The target is the Rho termination factor N-terminal domain-containing protein from Aerococcaceae, possibly just one domain of it.

Target sequence: MKINYPINGTEEEIKEVEKIYKDYPELPYISPDRNLKKWFRDLDLTSETRVPLRNMQRTEEGLLPGDIILIWRISLGTFTNESVMPKYFEYDYGINAHQSLKDLIEHGYVIQESPYESMDHVTATLLKSLLKMKNVKGYSKLNKTGLVEEIKKHYSNEELDEYFDVRGMRLTDSGKKALENNQFVIDKHPTKPGY

Starting minibinder sequence: GRQDELLARLIRRYEAYMAAANDPDDDRPRSPEFYVLVGRILSALARRNQADRLYRIVERLRAEGIFDEEIDELEEDAEEDIEEIAREAQ

Backbone model:
């Protein structure tokens, strides 16, 4: 799906962006924070600073490689609605990762988890505090799994909404299949720590 | 952002409870509701890797004698939360 998005630049700067990506099937995402003048100065025609053309080729599902990388990140089990989106989604994959997440949920690749499902992402400090509020004894001896099970006996999903906003994400069957079908995208992804 | 605004509101409520800490007839700073409020604040600070602010809250509670029986465990749990979050970010 192509997204109509604002580019923060003059008409001439926007035309230069379109020239840089002239033969691409669609325009890579460029955030409003991008300094176009600096980027144009830093372009080296003999060394590429553009989103690679291969990353603007849609899969059979209609997803960009950047969408697949986001699905892959979610599959690792640590992704939440509070996760920071790495800059490589824009610079290497040409996508708006926040919009990609919304689209992946809307199109049935990703589900945002309930409060009950999200407690793996909640601190032990908070979970113990909630049990103390309900006058539960013996919570100090419980590990995270035990804390989660005990919370479910005393709190509903709706009650937990009051105490934490963090929500996990998980893949649907369609999301798992998209990941399996497109392993070649992950295989090319750089594996540097902190990226 | 929204999460920063939430933390600011929690801290304002915390300060209101702590204003009553020196009143021997006011038990609100020792209530389970205040304990949960502290837990939410420490959790938010751990997620932001703001250990200095976290320790200042623990030290202030300890200095006022609030949650004396739980304060060492509370500090240890918060320290472990910081370490766990850091490990997951790698």
């Amino acid at each position: 799906m192509k997204i109509n998005y604002p580019i923060n630049g003059t008409e001439e700067e926007i035309k230069e962006v379109e020239k840089i990506y002239k033969d691409y099937p669609e325009l890579p995402y460029i955030s409003p924070d991008r300094n176009l003048k600096k980027w144009f100065r830093d372009l080296d025609l003999t060394s590429e600073t553009r989103v690679p053309l291969r990353n603007m080729q849609r899969t059979e599902e209609g997803l960009l490689p950047g969408d697949i990388i986001l699905i892959w990140r979610i599959s690792l089990g640590t992704f939440t609605n509070e996760s920071v989106m790495p800059k490589y989604f824009e610079y290497d994959y040409g996508i708006n990762a926040h919009q990609s997440l919304k689209d992946l949920i809307e199109h049935g690749y990703v589900i945002q988890e309930s409060p009950y499902e999200s407690m793996d992402h909640v601190t032990a400090t908070l979970l113990k505090s909630l049990l103390k509020m309900k006058n539960v004894k013996g919570y100090s001896k419980l590990n995270k799994t035990g804390l989660v099970e005990e919370i479910k006996k005393h709190y509903s999903n709706e009650e937990l909404d009051e105490y934490f906003d963090v929500r996990g994400m998980r893949l649907t069957d369609s999301g798992k299949k998209a990941l399996e079908n497109n392993q070649f995208v992950i295989d090319k992804h750089p594996t540097k720590p902190g990226y | 952002g929204r999460q920063d605004e939430l933390l600011a509101r929690l801290i304002r409520r915390y300060e209101a409870y702590m204003a009553a800490a020196n009143d021997p007839d006011d038990d609100r700073p020792r209530s389970p509701e205040f304990y949960v409020l502290v837990g939410r604040i420490l959790s938010a600070l751990a997620r932001r890797n703001q250990a200095d602010r976290l320790y200042r809250i623990v030290e202030r509670l300890r200095a006022e004698g609030i949650f004396d029986e739980e304060i060492d465990e509370l500090e240890e749990d918060a320290e472990e939360d910081i370490e766990e979050i850091a490990r997951e970010a790698q």

Every structure and binding outcome here is computed rather than measured.

## Mutant 1: E88R

Consider E88R, which is predicted to improve binding. On the binder's fourth helix, Glu88 has no lasting contact with the target. Arg88 forms a salt bridge with target Asp120 and a hydrogen bond to target His121, so a long, positive side chain appears to suit this acidic spot. This mutant becomes the incumbent, the design on which further mutations are made.

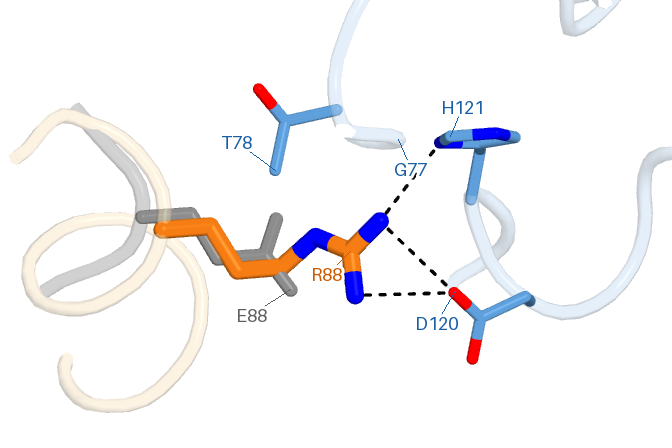
E88R beside target Asp120 and His121, with the old side chain gray, the new one orange and target residues blue. These views use one predicted model apiece and draw its polar contacts as dashes; the description keeps to bonds found in a majority of the models.

## Mutant 2: Y55F, D77T, A78M

The modeled complex suggests that Y55F, D77T and A78M together tighten binding. Binder Thr77 trades aspartate's salt bridge with target Lys128 for a hydrogen bond and adds packing against target Ala124 and Thr125. Binder Met78 keeps alanine's backbone hydrogen bond to Thr125 and now also rests against it. Position 55, on the third helix, has no stable target contact either way. Closer packing plausibly explains the gain, though no single mutation can be credited. All three carry forward.

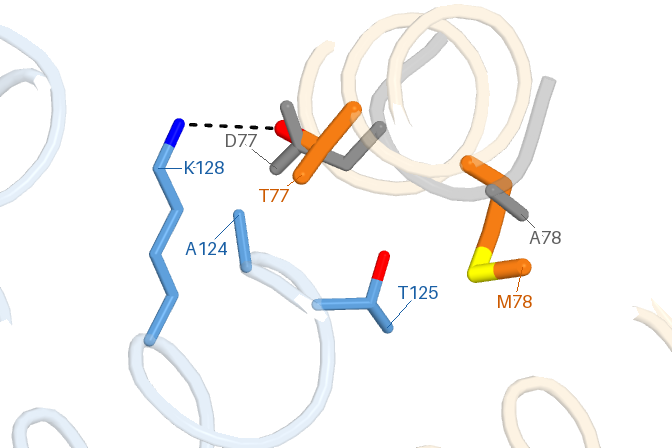
D77T and A78M with target Ala124, Thr125 and Lys128.

## Mutant 3: P32F, E73N, D81H

Following P32F, E73N and D81H, the complex is predicted to be far less stable. The binder cannot be placed reliably, so only the old contacts offer clues. Its Pro32 lies against target Met133, and its Glu73 pairs with target Lys128. Its Asp81 hydrogen-bonds to the backbone of target Ala124 and Thr125, where a helix begins. Aspartate suits the exposed amides at such sites, and histidine may substitute poorly.

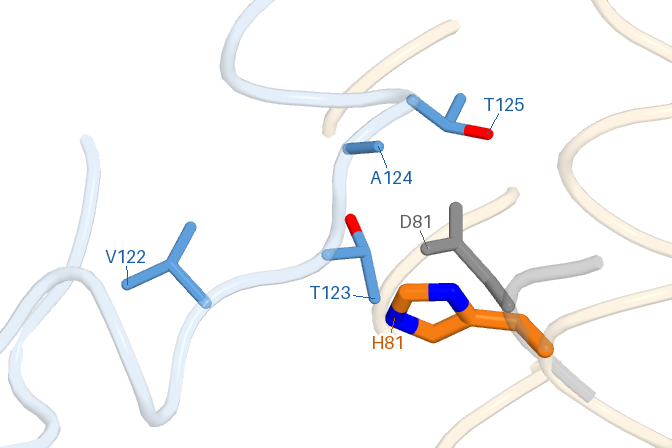
D81H overlaid on the incumbent's pose, with target Thr123, Ala124 and Thr125.

## Mutant 4: A21L, V36Y, S43D

Consider A21L, V36Y and S43D, which together are expected to leave binding about the same. On the binder's second helix, Tyr36 keeps valine's contacts with target Leu130, Met133 and Tyr163, exchanges Ser129 for Leu126, and hydrogen-bonds to the Tyr163 backbone. Binder Asp43, like serine, bonds to target Thr123 and also reaches its backbone. Binder loop position 21 stays out of the interface. The extra bonds bring no evident gain, and the incumbent stays.

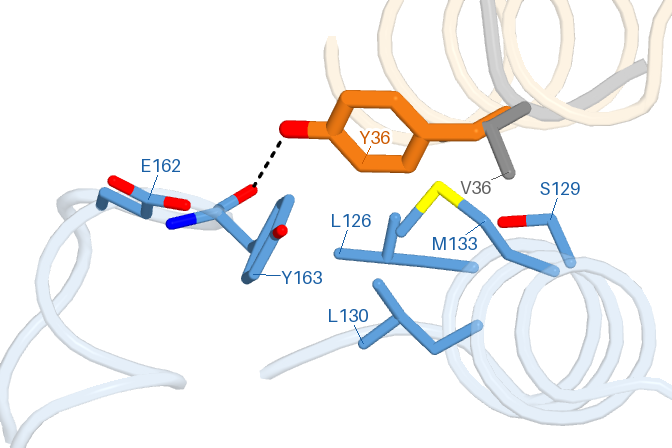
V36Y among target Leu126, Leu130, Met133 and Tyr163.

## Mutant 5: G39N, E70W, E73N

Modeling suggests that G39N, E70W and E73N greatly loosen binding. The binder's Glu70 and Glu73 form salt bridges with target Lys132 and Lys128, respectively, whereas neither replacement holds a contact. Binder Asn39 only grazes target Leu126, and the binder shifts position. Losing the charge pairs is a likely cause, though asparagine may also fit poorly in glycine's place.

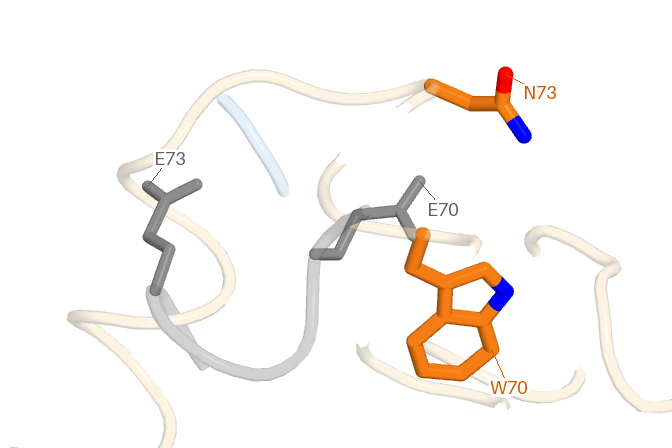
E73N and E70W, with the old binder overlaid on the new pose.

## Mutant 6: Y35L, V36W, R47S

With Y35L, V36W and R47S, the computed complex is much less stable and has no dependable arrangement. In the incumbent, Tyr35 leans on target Ser129 and Lys132, Val36 meets a largely hydrophobic patch, and Arg47 only brushes the target. Tryptophan might be too bulky for that patch, but tyrosine fits there in mutant 4, so the cause is uncertain.

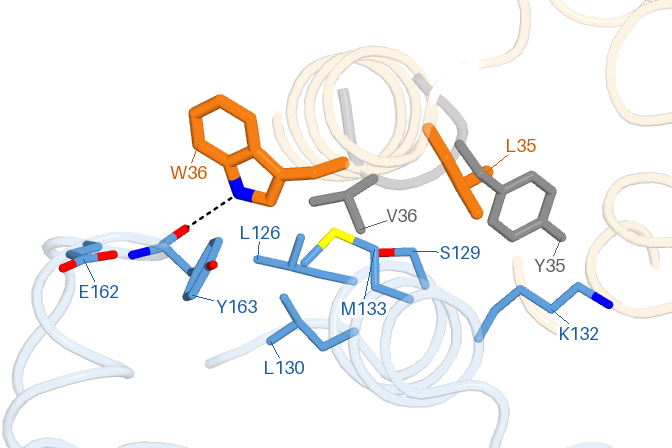
V36W and Y35L with target Ser129, Leu130, Lys132, Met133 and Tyr163.

## Mutant 7: Y35E, T77D, M78Q

Consider Y35E, T77D and M78Q, which are predicted to worsen binding sharply. No trustworthy binding mode emerges. The old side chains all pack along the target helix running from Ala124 past Lys132, and their more polar replacements may cover it less well. Binder Asp77 is tolerated in the starting design, so that reversion alone seems an unlikely explanation.

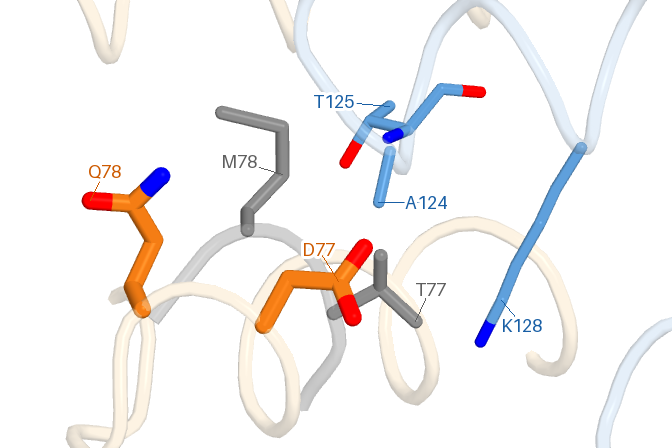
T77D and M78Q overlaid on the incumbent's pose, with target Ala124, Thr125 and Lys128.

## Mutant 8: L74V, E84R, R88K

The modeled complex suggests that L74V, E84R and R88K loosen binding considerably. Binder Lys88 keeps the salt bridge to target Asp120 and adds contacts with its backbone and with target Thr78, but loses the His121 hydrogen bond. Binder position 84 swaps one like-charged neighbor for another: glutamate lies near target Asp120, arginine near target Lys144. Binder position 74 skims target Thr125 either way. These contacts do not fully explain so large a loss.

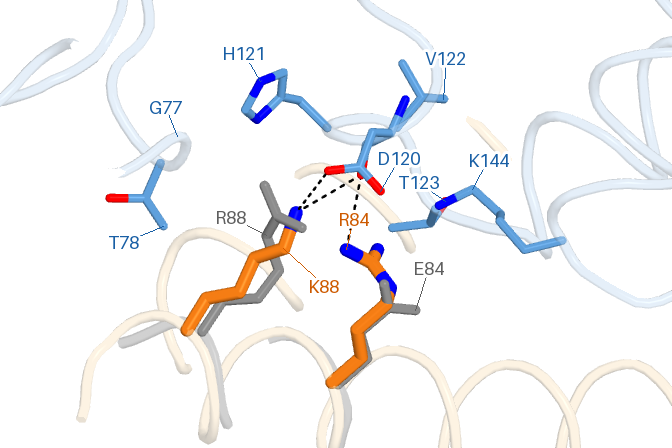
R88K and E84R with target Thr78, Asp120, His121 and Lys144.

## Mutant 9: Y35N, D81V, R88N

Following Y35N, D81V and R88N, the predicted complex is far less stable, and the binder's placement is unresolved. Valine cannot reproduce the side-chain hydrogen bonds of binder Asp81, while asparagine offers neither the broad ring of Tyr35 nor the charge that Arg88 presents to target Asp120. Any of these losses could contribute.

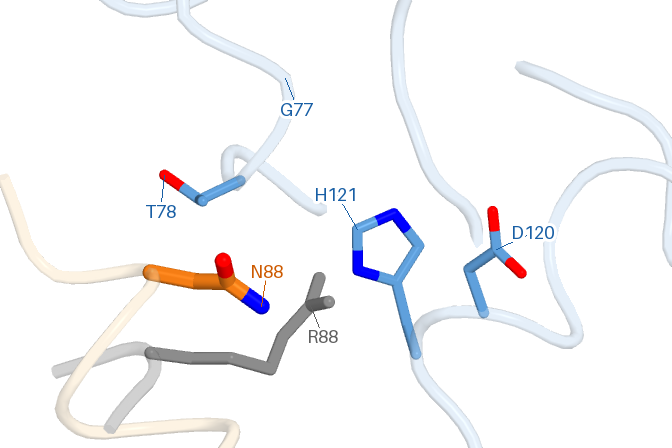
R88N with target Thr78, Asp120 and His121.

## Mutant 10: E70L

Consider E70L, which is expected to worsen binding. Binder Leu70 still touches target Lys132 but cannot form glutamate's salt bridge. Because this mutation comes alone, it is good evidence that charge matters here beyond packing. The incumbent keeps Glu70.

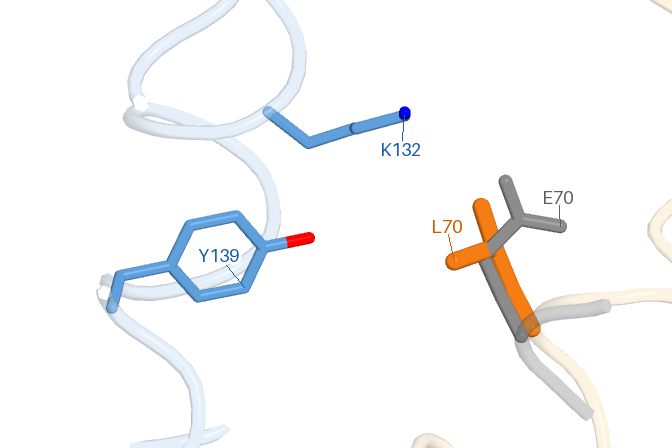
E70L beside target Lys132 and Tyr139.

## Mutant 11: G39A

The model suggests that G39A tightens binding relative to the incumbent. On the binder's second helix, Gly39 hardly reaches the target, whereas alanine's methyl group settles against target Thr125 and Leu126. It probably fills a small gap, and may also steady the helix. The larger, polar asparagine of mutant 5 achieves no such packing. Ala39 joins the incumbent.

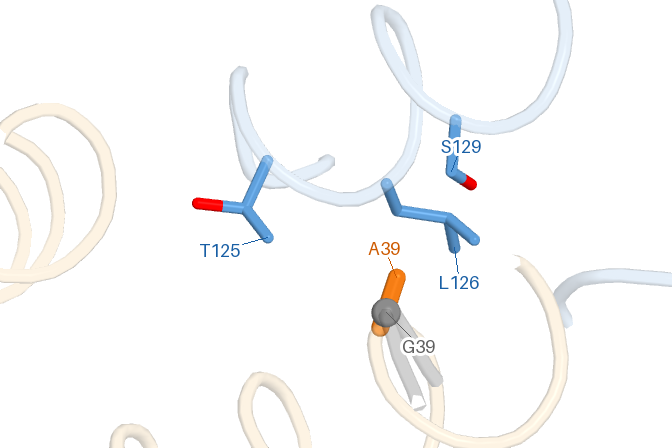
G39A with target Thr125, Leu126 and Ser129.

## Mutant 12: E73D

After E73D, the complex is predicted to be about equally stable. Binder Asp73 loses glutamate's hydrogen bond to target Ser140 but still touches that residue and keeps the salt bridge with target Lys128. Charge therefore seems more important than length. The incumbent retains Glu73.

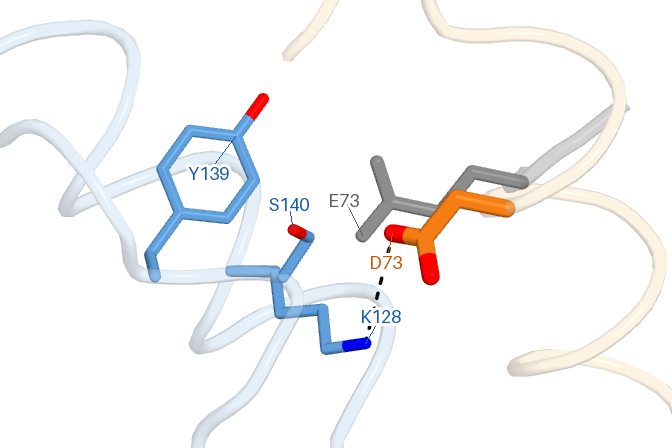
E73D with target Lys128, Tyr139 and Ser140.

## Mutant 13: Y35F

Consider Y35F, which leaves predicted binding essentially unchanged. Binder Phe35 lies against target Ser129 and Lys132 just as tyrosine does, suggesting that the hydroxyl is dispensable. The mutation is not kept.

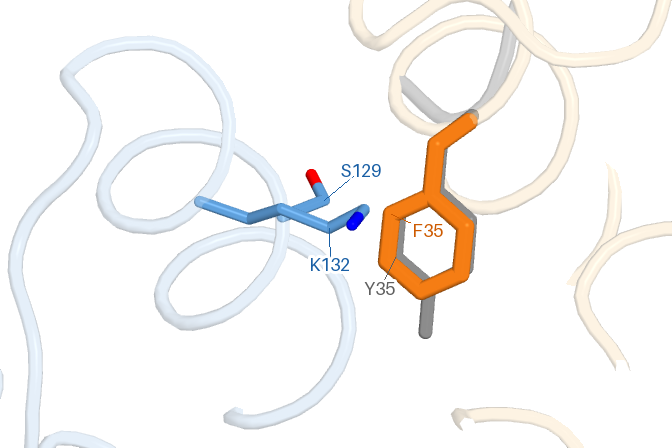
Y35F beside target Ser129 and Lys132.

## Mutant 14: R47Y

The modeled complex suggests that R47Y makes little difference to binding. Binder Arg47 only grazes target Glu82 and Thr123, while tyrosine packs against Thr123 and hydrogen-bonds to the backbone of target His121. The new bond may merely replace one to water. The incumbent stands.

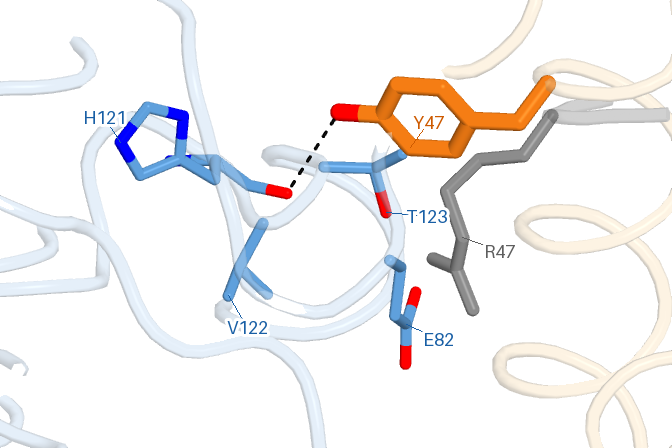
R47Y with target Glu82, His121 and Thr123.

## Mutant 15: Q3E, T77L, R88A

Following Q3E, T77L and R88A, the computed complex is far less stable. Binder Glu3 loses glutamine's contact with target Glu82, perhaps through repulsion, and Ala88 gives up arginine's hold on target Thr78, Asp120 and His121. The binder shifts: its Leu77 meets target Thr123 instead of Ala124, Thr125 and Lys128, and its Glu73 salt bridge breaks. The loss cannot be assigned to one mutation.

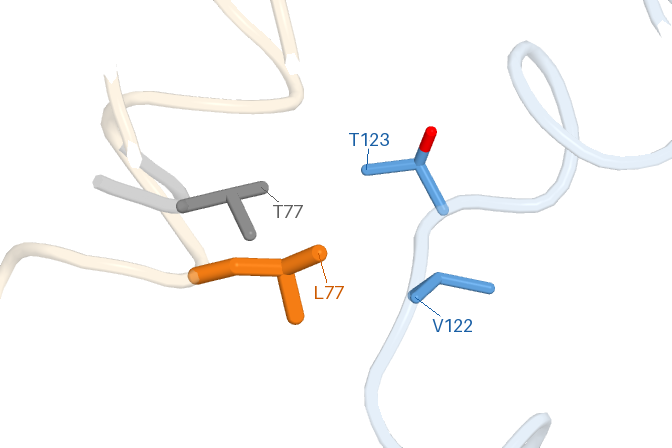
T77L near target Val122 and Thr123, with the old binder overlaid on the new pose.

## Mutant 16: Y35L

Consider Y35L, which is predicted to leave binding much as it is. Binder Leu35 loses contact with target Ser129 but keeps Lys132, so an aromatic ring appears unnecessary. This points to V36W, R47S or the combination as the trouble in mutant 6, although that mutant also lacks Ala39. Tyr35 stays.

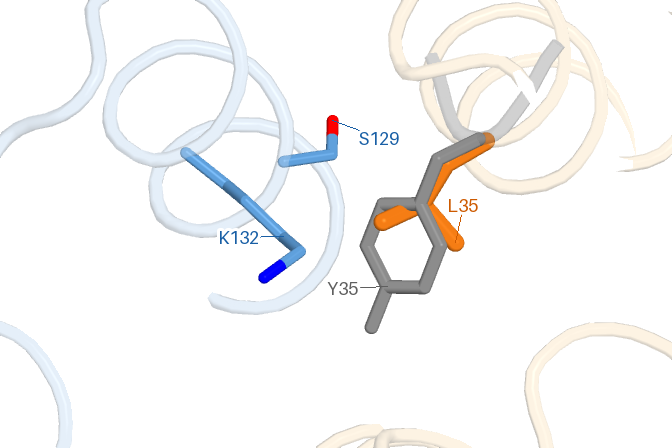
Y35L beside target Ser129 and Lys132.

## What the predictions favor

The best design is mutant 11, carrying G39A, Y55F, D77T, A78M and E88R. Its interface is confidently modeled, and its predicted binding is far better than the starting design's.

Final sequence: GRQDELLARLIRRYEAYMAAANDPDDDRPRSPEFYVLVARILSALARRNQADRLFRIVERLRAEGIFDEEIDELEETMEEDIEEIARRAQ

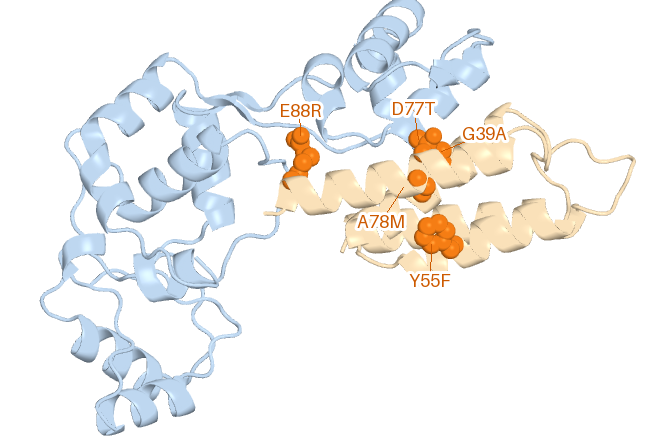
The final complex, with the target pale blue, the binder pale orange and side chains that differ from the start as orange spheres.

The binder's second and fourth helices carry the interface. On the fourth, the predictions favor complementary charges: glutamate at 70 for target Lys132, either acidic residue at 73 for Lys128, and arginine at 88 for Asp120 and His121. Between them, binder Thr77 and Met78 pack around target Thr125, and Asp81 bonds to the nearby backbone, although none of these three is tested alone.

On the second helix, the predictions favor alanine at 39 against target Thr125 and Leu126. Position 35 accepts tyrosine, phenylalanine or leucine. Valine or tyrosine at 36 appears to suit the patch around target Leu130, Met133 and Tyr163, with a small hydrogen-bonding residue at 43 for Thr123.

The predictions argue against removing the charge at binder position 70, and against combinations that replace Asp81 or Arg88, neutralize position 73, or put small polar residues at 35. Extra hydrogen bonds from positions 36, 43 and 47 bring no clear predicted benefit.